How does a binder grip a helical surface where hydrophobic side chains lie among both acids and bases? This site on an archaeal cytidylate kinase poses that problem, because covering the nonpolar groups also takes water away from their charged neighbours. The binder here is a nanobody. All structures and binding changes described are a computational model's predictions, not experimental observations.

Target sequence: MKITISGPPGSGTTTVAKIVAEKLGLKLISAGDVFRQLAAKKGMTVEEFSQYAEENPEIDRLIDQTQKEMAEKEKNVVVEGRLSGWFVKNADLKVWIFADPEVRYSRIAKREGKDLTVVRQETRLREEFEKRRYWKFYSIDIDNWTIYDLIINSGSFDAEGVVEIILKAVEVKKIKVDQK

Starting nanobody: DVQLVESGGGLVQPGGSLRLSCAASGRTFSTLSMGWFRQAPGKEREFVVAIDMDDITVDAVSLEGRFTISRDNAKNTVYLQINSLRPEDTAVYYCASKRGRYGGGGFLPSNMDYWGQGTLVTVSS

Predicted starting complex, target first:
């Protein structure tokens, strides 16, 4: 069983992915796990690797490729990441979780202890740069939601509600854990 | 460090076009992210457009695609093409740079490492 969980920053994907993986007994591959693995391979702390990646833009593509390779090694997995629905072509369920931009900005500001005005500007520009990067290097239009089996507004449901909808979709689609 | 010098400002008619230049000296230009900002009289400095080290560009949504950034790494120069000029585009235009790609801080004025002196664009009403 392979499930992808994707969404813009502040949509709640990380929390939802953790709970879904736990409830289904699946491994979780998150963006953070990929980042830590690459930092370790480079002999760097996460902080050192973050600065290195900022100065070496090719690292973004290495992160994307590493997530793809890690996901390919697992038969029973939740893959959480912006591009996971595009890279995990054989996923049994592809989920997109979104919320209104102002809801997402508020969640990020609260989580990071930052001013909302700053977060709004930073997050909007980050999302636009990432969208154009995905198009330039992968020919992926991140706003093309047609690849997803399930699209959920996390502004309308709490994290538990989003998880229950995903679990129900797994049941309705009769998706089975791979026994091998 | 990096020094930035803008040029190409001046008086233009509505509907006209201008090309601003920003010559950079000092560090390897290809390792910089570059941006253009503007400040109208009595207003705060605002983001116009930026280009990162992969030549990915982003502009302010309110500018309706009338502002295009490009760069020439061989000449250490960034350009701003402004089309369909309007009286509200009257401002001092600033070139700015930061080391590395745009990063998590984005292109906020407080996150830029180096600034030019600015060049005035006046659009007659």
């Amino acid at each position: 069983m392979k499930i992808t969980i994707s969404g813009p920053p502040g949509s709640g994907t990380t929390t939802v992915a953790k709970i879904v993986a736990e409830k289904l007994g699946l491994k979780l591959i998150s963006a953070g796990d990929v980042f830590r693995q690459l930092a370790a391979k480079k002999g760097m702390t996460v902080e050192e690797f973050s600065q290195y990646a900022e100065e070496n833009p090719e690292i973004d593509r290495l992160i994307d490729q590493t997530q793809k390779e890690m996901a390919e090694k697992e038969k029973n997995v939740v893959v959480e990441g912006r591009l996971s629905g595009w890279f995990v072509k054989n996923a049994d369920l592809k989920v997109w979780i979104f919320a209104d931009p102002e809801v997402r900005y508020s969640r990020i500001a609260k989580r990071e202890g930052k001013d909302l005005t700053v977060v709004r500007q930073e997050t909007r520009l980050r999302e636009e740069f990432e969208k154009r990067r995905y198009w330039k290097f992968y020919s992926i239009d991140i706003d093309n939601w047609t690849i997803y089996d399930l699209i959920i507004n996390s502004g309308s449901f709490d994290a538990e509600g989003v998880v229950e909808i995903i679990l129900k979709a797994v049941e309705v689609k009769k998706i089975k854990v791979d026994q091998k | 460090d990096v020094q930035l010098v803008e040029s190409g400002g001046g008086l233009v008619q509505p509907g006209g076009s201008l090309r601003l230049s920003c010559a950079a000296s000092g560090r390897t230009f290809s390792t910089l992210s570059m941006g253009w900002f503007r400040q109208a009289p009595g207003k705060e400095r605002e983001f116009v457009v930026a280009i990162d080290m992969d030549d990915i560009t982003v502009d302010a949504v309110s500018l309706e695609g009338r502002f295009t950034i490009s760069r020439d790494n061989a000449k250490n120069t960034v350009y701003l093409q402004i089309n369909s000029l309007r009286p509200e585009d009257t401002a001092v235009y600033y070139c700015a740079s930061k080391r590395g790609r745009y990063g998590g801080g984005g292109f906020l004025p407080s996150n830029m490492d180096y600034w030019g002196q600015g060049t005035l664009v006046t659009v007659s009403s």

Numbering runs sequentially along each chain, not by an antibody scheme. Each step edits the template, meaning the best nanobody so far.

Step 1. What does p.Val58Phe do in CDR2?

Result: It is predicted to weaken binding greatly. Valine rests against target Glu128 and Phe129, whereas the variant cannot be placed reliably. The ring may be too bulky here. The starting design remains the template.

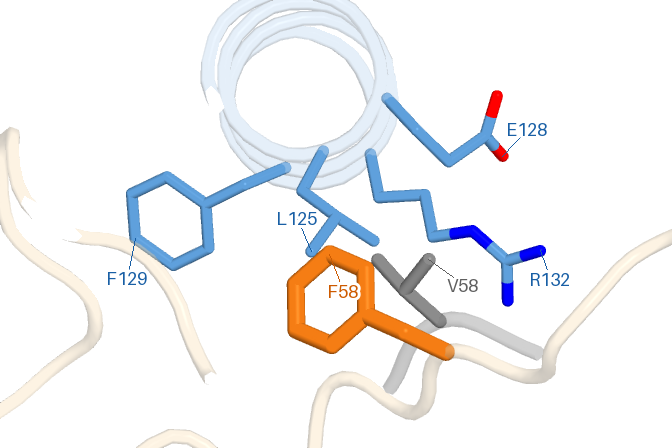
The p.Val58Phe edit near target Glu128 and Phe129, with the old side chain gray, the new one orange and target residues blue. Throughout, dashed lines are the polar contacts of just the one model drawn; the description keeps to bonds found in a majority of the models.

Step 2. How do p.Asp52Val and p.Asp55Glu fare in CDR2?

Result: They bring a large predicted loss and are dropped. Binder Asp52 lies against target Phe129, and binder Asp55 grazes target Lys136. The variant has no dependable pose, so neither edit can be singled out.

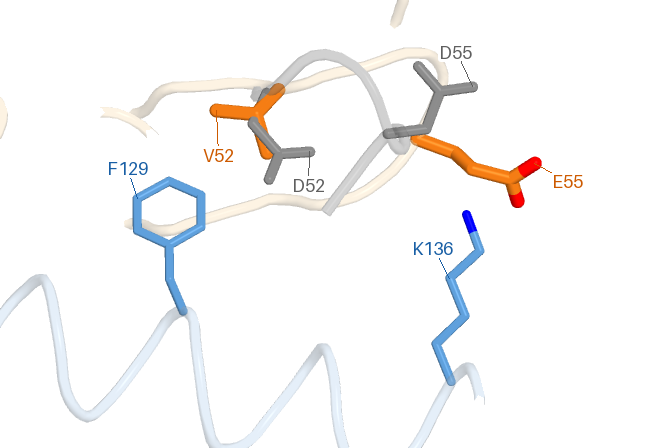
The p.Asp52Val and p.Asp55Glu edits, laid onto the template's pose beside target Phe129 and Lys136.

Step 3. What follows from p.Arg101Ser with p.Leu108Phe in CDR3?

Result: The pair is inferior by the score and is discarded. Binder Arg101 forms a salt bridge with target Asp60, hydrogen-bonds to the backbone of target Glu54 and touches target Pro57. Serine loses all this, a plausible cause, although position 108 also trades target Gln121 for Val118.

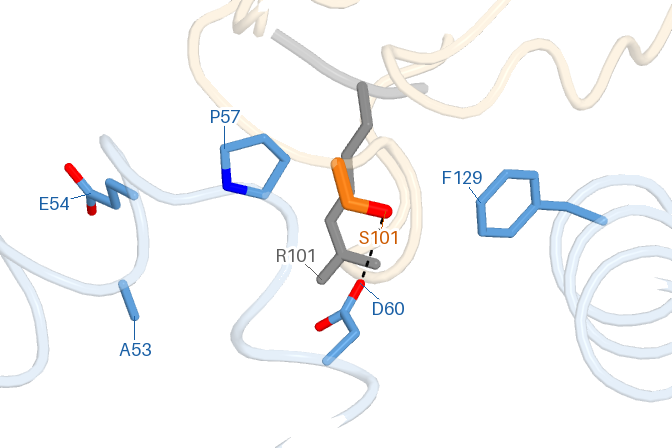
The p.Arg101Ser edit near target Glu54, Pro57 and Asp60.

Step 4. What about p.Asp54Ile in CDR2 with p.Gly100Asp in CDR3?

Result: The predicted effect is strongly negative, so the template stands. No credible complex emerges. Isoleucine cannot keep binder Asp54's salt bridge to target Arg61, and the new aspartate replaces a glycine beside target Glu54 and Glu55, where repulsion is possible.

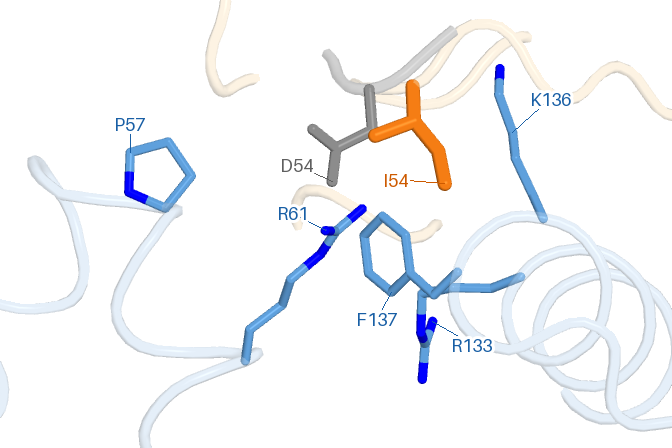
The p.Asp54Ile edit near target Pro57, Arg61 and Phe137.

Step 5. How does p.Arg101His compare with the template?

Result: It is predicted to strengthen binding and enters the template. Histidine keeps the backbone hydrogen bond to target Glu54 and the contact with target Pro57, while exchanging the salt bridge to target Asp60 for a hydrogen bond to target Arg133. A compact, mostly neutral ring may suit a position between opposite charges.

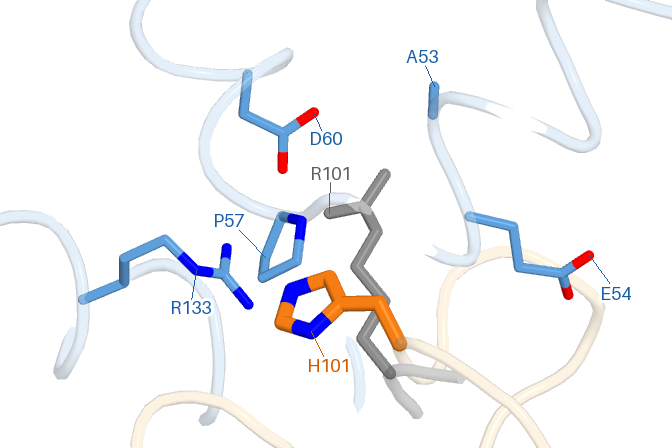
The p.Arg101His edit among target Glu54, Asp60 and Arg133.

Step 6. What happens with p.Tyr102Phe and p.Gly104Ile in CDR3?

Result: There is a predicted loss, and neither is kept. Tyrosine lies on target Arg126 and Phe129 and hydrogen-bonds to that arginine's backbone. Phenylalanine, lacking the hydroxyl, holds no lasting contact. Binder Ile104 reaches target Glu54, but replacing glycine may restrict the loop, so either edit could be responsible.

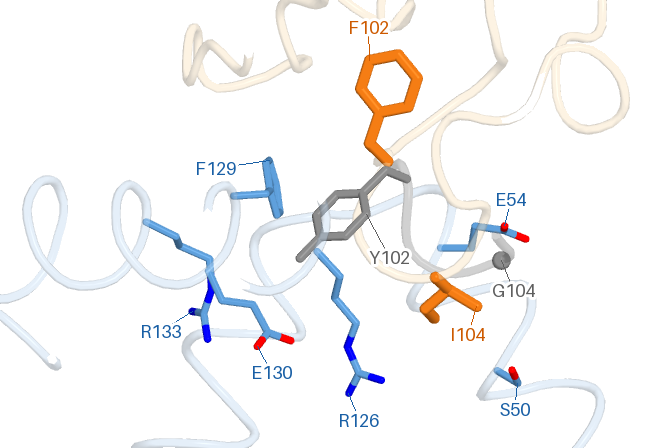
The p.Tyr102Phe and p.Gly104Ile edits with target Glu54, Arg126 and Phe129.

Step 7. What do p.Ile56Lys and p.Thr57Ile do in CDR2?

Result: They are far inferior by the score and are set aside. Binder Ile56 nestles among target Phe129, Arg132, Arg133 and Lys136, and binder Thr57 makes a backbone hydrogen bond to target Arg132. The variant finds no convincing placement, perhaps because lysine brings positive charge into a basic patch.

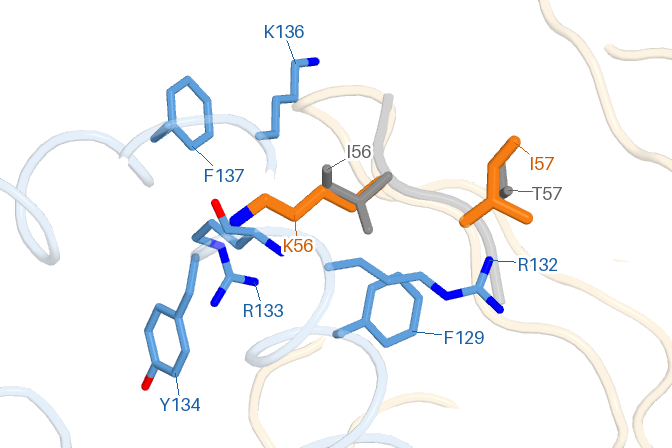
The p.Ile56Lys and p.Thr57Ile edits, laid onto the template's pose near target Arg132, Arg133 and Lys136.

Step 8. How does CDR3 respond to p.Arg99Gln and p.Tyr102Ala?

Result: The predicted effect is negative, leaving the template unchanged. Glutamine gives up binder Arg99's salt bridge to target Glu55. Alanine still touches target Phe129 but no longer reaches target Arg126. The two costs cannot be separated.

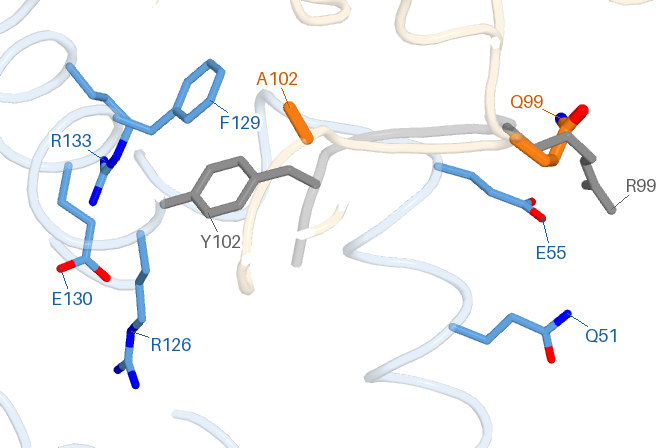
The p.Arg99Gln and p.Tyr102Ala edits with target Glu55, Arg126 and Phe129.

Step 9. What comes of p.Asp52Thr with p.Asp54Gly?

Result: The pair is predicted to weaken binding sharply and is rejected. In the current template, these aspartates form salt bridges with target Arg133 and Arg61, respectively. Removing both charges may explain why the variant's pose is uncertain.

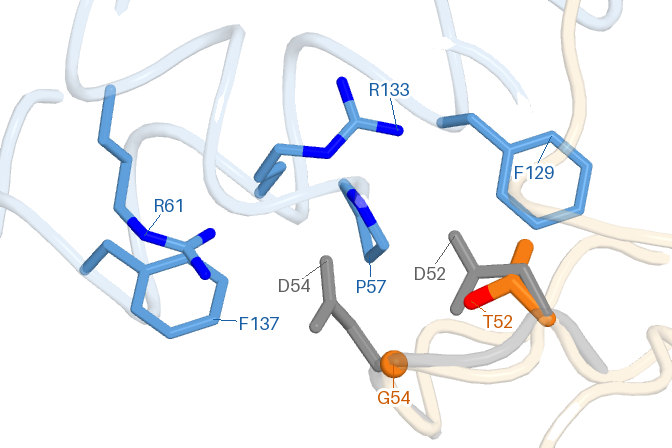
The p.Asp52Thr and p.Asp54Gly edits, laid onto the template's pose near target Arg61 and Arg133.

Step 10. How do p.Asp54Gln and p.His101Tyr fare?

Result: They are inferior by the score and are not retained. Glutamine preserves contact with target Pro57 and Phe137 and the backbone hydrogen bond to target Lys136, but loses the salt bridge to target Arg61. Tyrosine hydrogen-bonds to target Asp60 instead of Arg133. Either change could contribute.

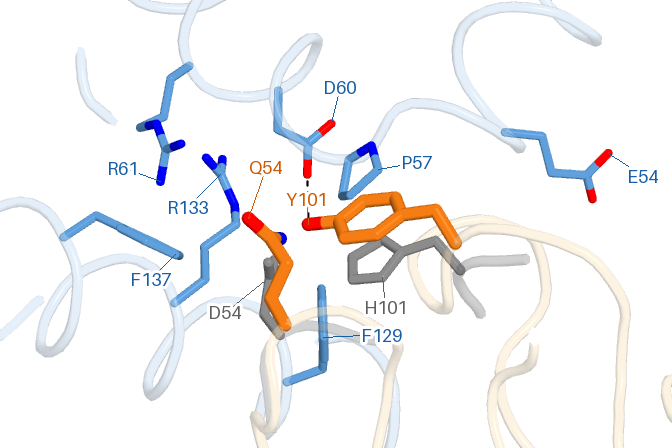
The p.Asp54Gln and p.His101Tyr edits with target Asp60, Arg61 and Arg133.

Step 11. What does p.Asp54Ile do alone?

Result: It gives a predicted loss, so aspartate stays. Like glutamine, isoleucine keeps the contacts with target Pro57, Lys136 and Phe137 but cannot pair with target Arg61. This single edit suggests that the negative charge matters even when packing is preserved.

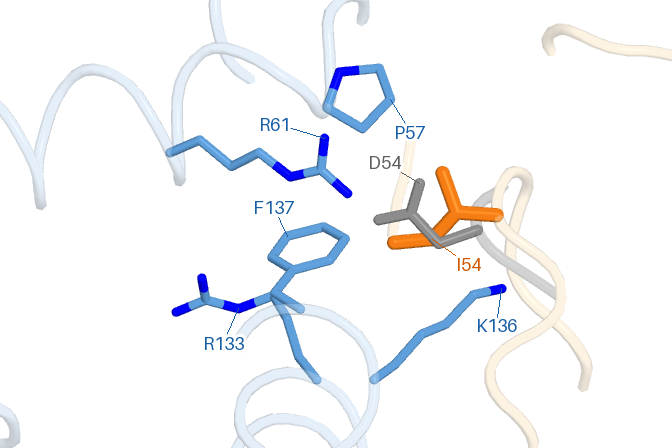
The p.Asp54Ile edit beside target Arg61, Lys136 and Phe137.

Step 12. What follows from p.Thr57Ser in CDR2 and p.Gly103Arg in CDR3?

Result: The pair is superior by the score, and both join the template. Where glycine only brushes target Glu54, arginine lies along target Ala53 and Glu54 and forms a salt bridge with target Asp60. Serine retains the backbone hydrogen bond to target Arg132, and binder Tyr102 gains a hydrogen bond to the backbone of target Glu122. This comparison cannot apportion the credit.

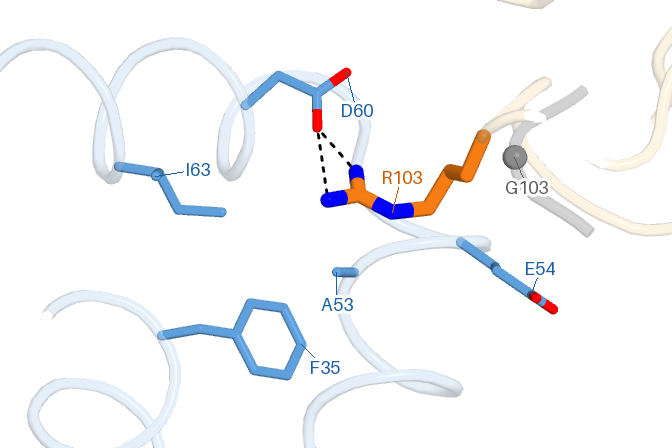
The p.Gly103Arg edit near target Ala53, Glu54 and Asp60.

Step 13. What about p.Met53Trp in CDR2 with p.His101Arg?

Result: The predicted effect is negative, and the template holds. Tryptophan adds target Asn56 to methionine's contacts with target Glu55 and Pro57, but binder Asp54 loses touch with that proline. Binder Arg101 pairs with target Asp60 yet sits close to target Arg133. Crowding, repulsion or both may be at work.

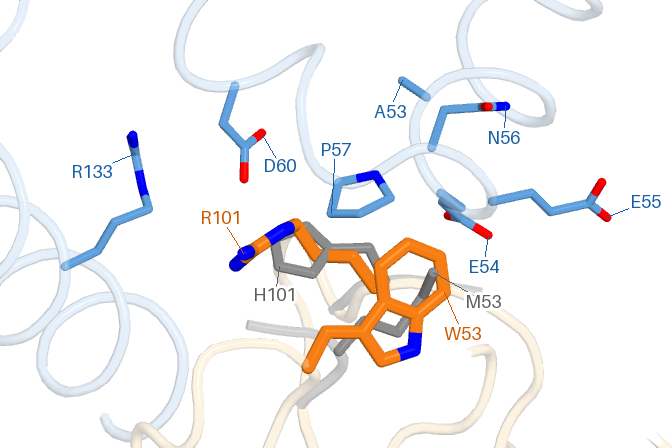
The p.Met53Trp and p.His101Arg edits with target Pro57, Asp60 and Arg133.

Step 14. How does p.Val58Leu compare?

Result: It is predicted to weaken binding, so valine remains. Leucine keeps valine's contacts and adds target Leu125 and Arg132, while binder Tyr102 loses its contact with target Leu125. Together with step 1, this suggests limited room at binder position 58: touching more residues need not mean fitting better.

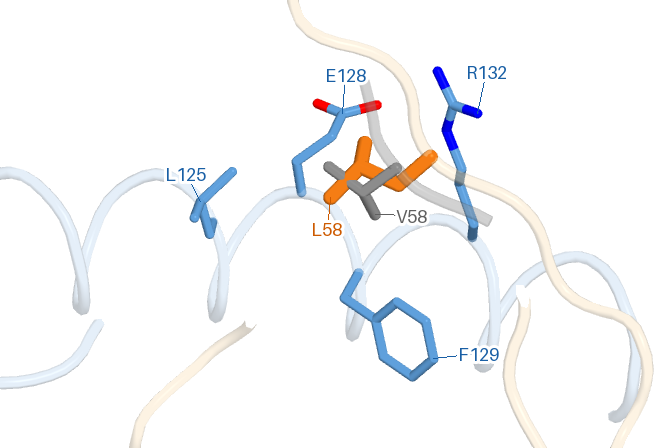
The p.Val58Leu edit among target Leu125, Glu128, Phe129 and Arg132.

Step 15. What does p.Gly106Ile do in CDR3?

Result: The predicted effect is about neutral, and glycine is kept. Unlike glycine, isoleucine settles against target Glu122, Leu125 and Arg126. However, binder Tyr102 loses its contact with that leucine and its hydrogen bonds to the other two residues' backbones, so gains and losses may cancel.

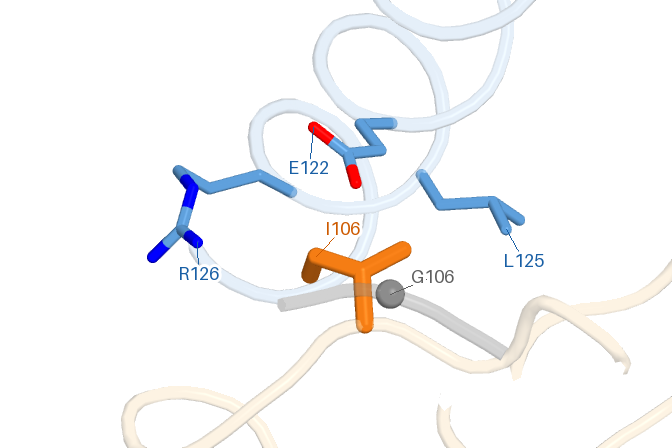
The p.Gly106Ile edit near target Glu122, Leu125 and Arg126.

Step 16. What happens with the reversal p.Ser57Thr?

Result: It is inferior by the score, so serine stays and appears to contribute in its own right. Both residues make the backbone hydrogen bond to target Arg132, but with threonine, binder Tyr102 loses its bond to target Glu122. The contacts do not explain how one methyl group causes this.

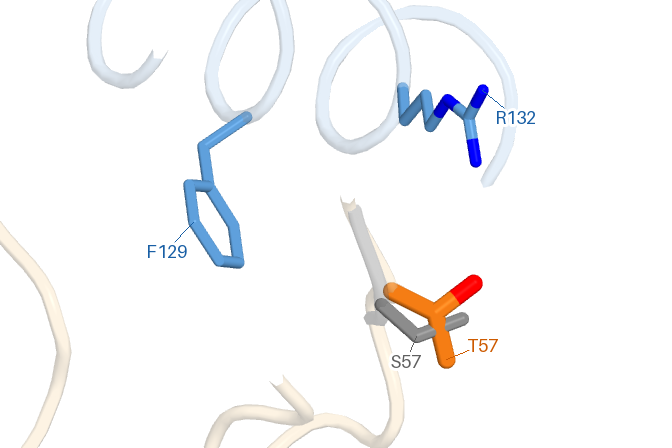
The p.Ser57Thr edit beside target Phe129 and Arg132.

Step 17. How do p.Tyr102Arg and p.Ser110Lys fare in CDR3?

Result: They yield a predicted gain, and both are carried forward. Arginine abandons tyrosine's contacts with target Glu122, Leu125, Arg126 and Phe129 and only skims target Glu54 and Asp60. Lysine forms a salt bridge with target Glu122, where serine has no stable contact. That bridge or the added positive charge may outweigh the lost contacts, but neither edit is tested alone.

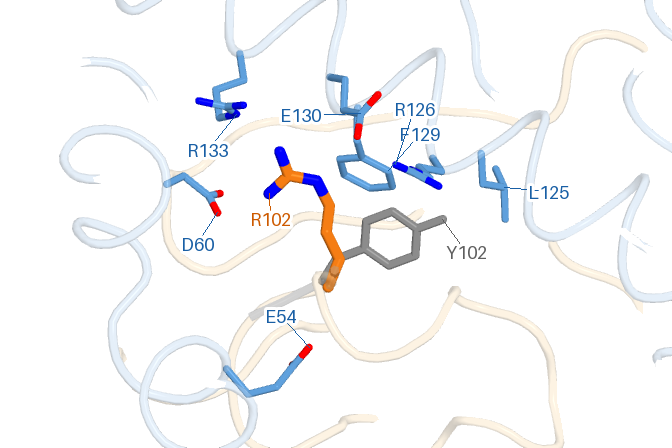
The p.Tyr102Arg edit with target Glu54, Asp60, Arg126 and Phe129.

The best design carries p.Thr57Ser, p.Arg101His, p.Tyr102Arg, p.Gly103Arg and p.Ser110Lys. It is far superior to the start by the score, and its interface is modelled with confidence.

Final nanobody: DVQLVESGGGLVQPGGSLRLSCAASGRTFSTLSMGWFRQAPGKEREFVVAIDMDDISVDAVSLEGRFTISRDNAKNTVYLQINSLRPEDTAVYYCASKRGHRRGGGFLPKNMDYWGQGTLVTVSS

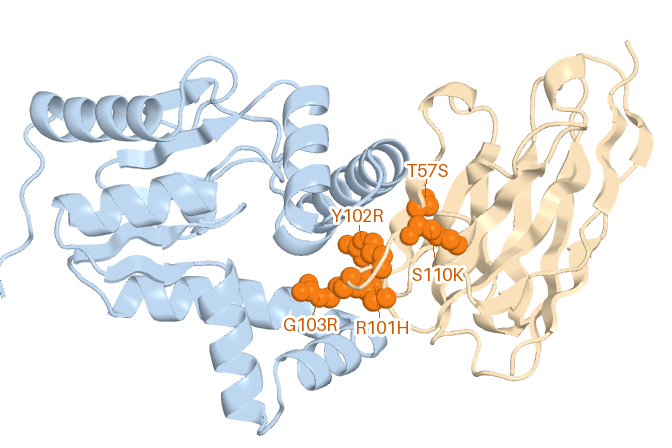
The whole final complex, with the target pale blue, the binder pale orange and side chains that differ from the start as orange spheres.

What does this target want from a binder? The predictions favor a hydrophobic centre bordered by locally matched charges. Binder Ile56, Val58 and Phe107 cover target Phe129, framework Phe47 meets target Leu125, and binder Leu108 rests on target Val118, Gln121 and Glu122. In CDR2, single edits support aspartate at 54, facing target Arg61, along with small serine at 57 and compact valine at 58. Support for binder Asp52 and Ile56 comes only from paired edits.

In CDR3, the predictions favor histidine over arginine at 101 and, less directly, basic side chains facing the target's acids: binder Arg99, Arg103 and Lys110 pair with target Glu55, Asp60 and Glu122, respectively. Position 102 need not be aromatic, at least alongside binder Lys110. The predictions argue against enlarging position 58, removing the charge at 54 and, more tentatively, placing positive side chains at 56 or 101, close to target Arg133.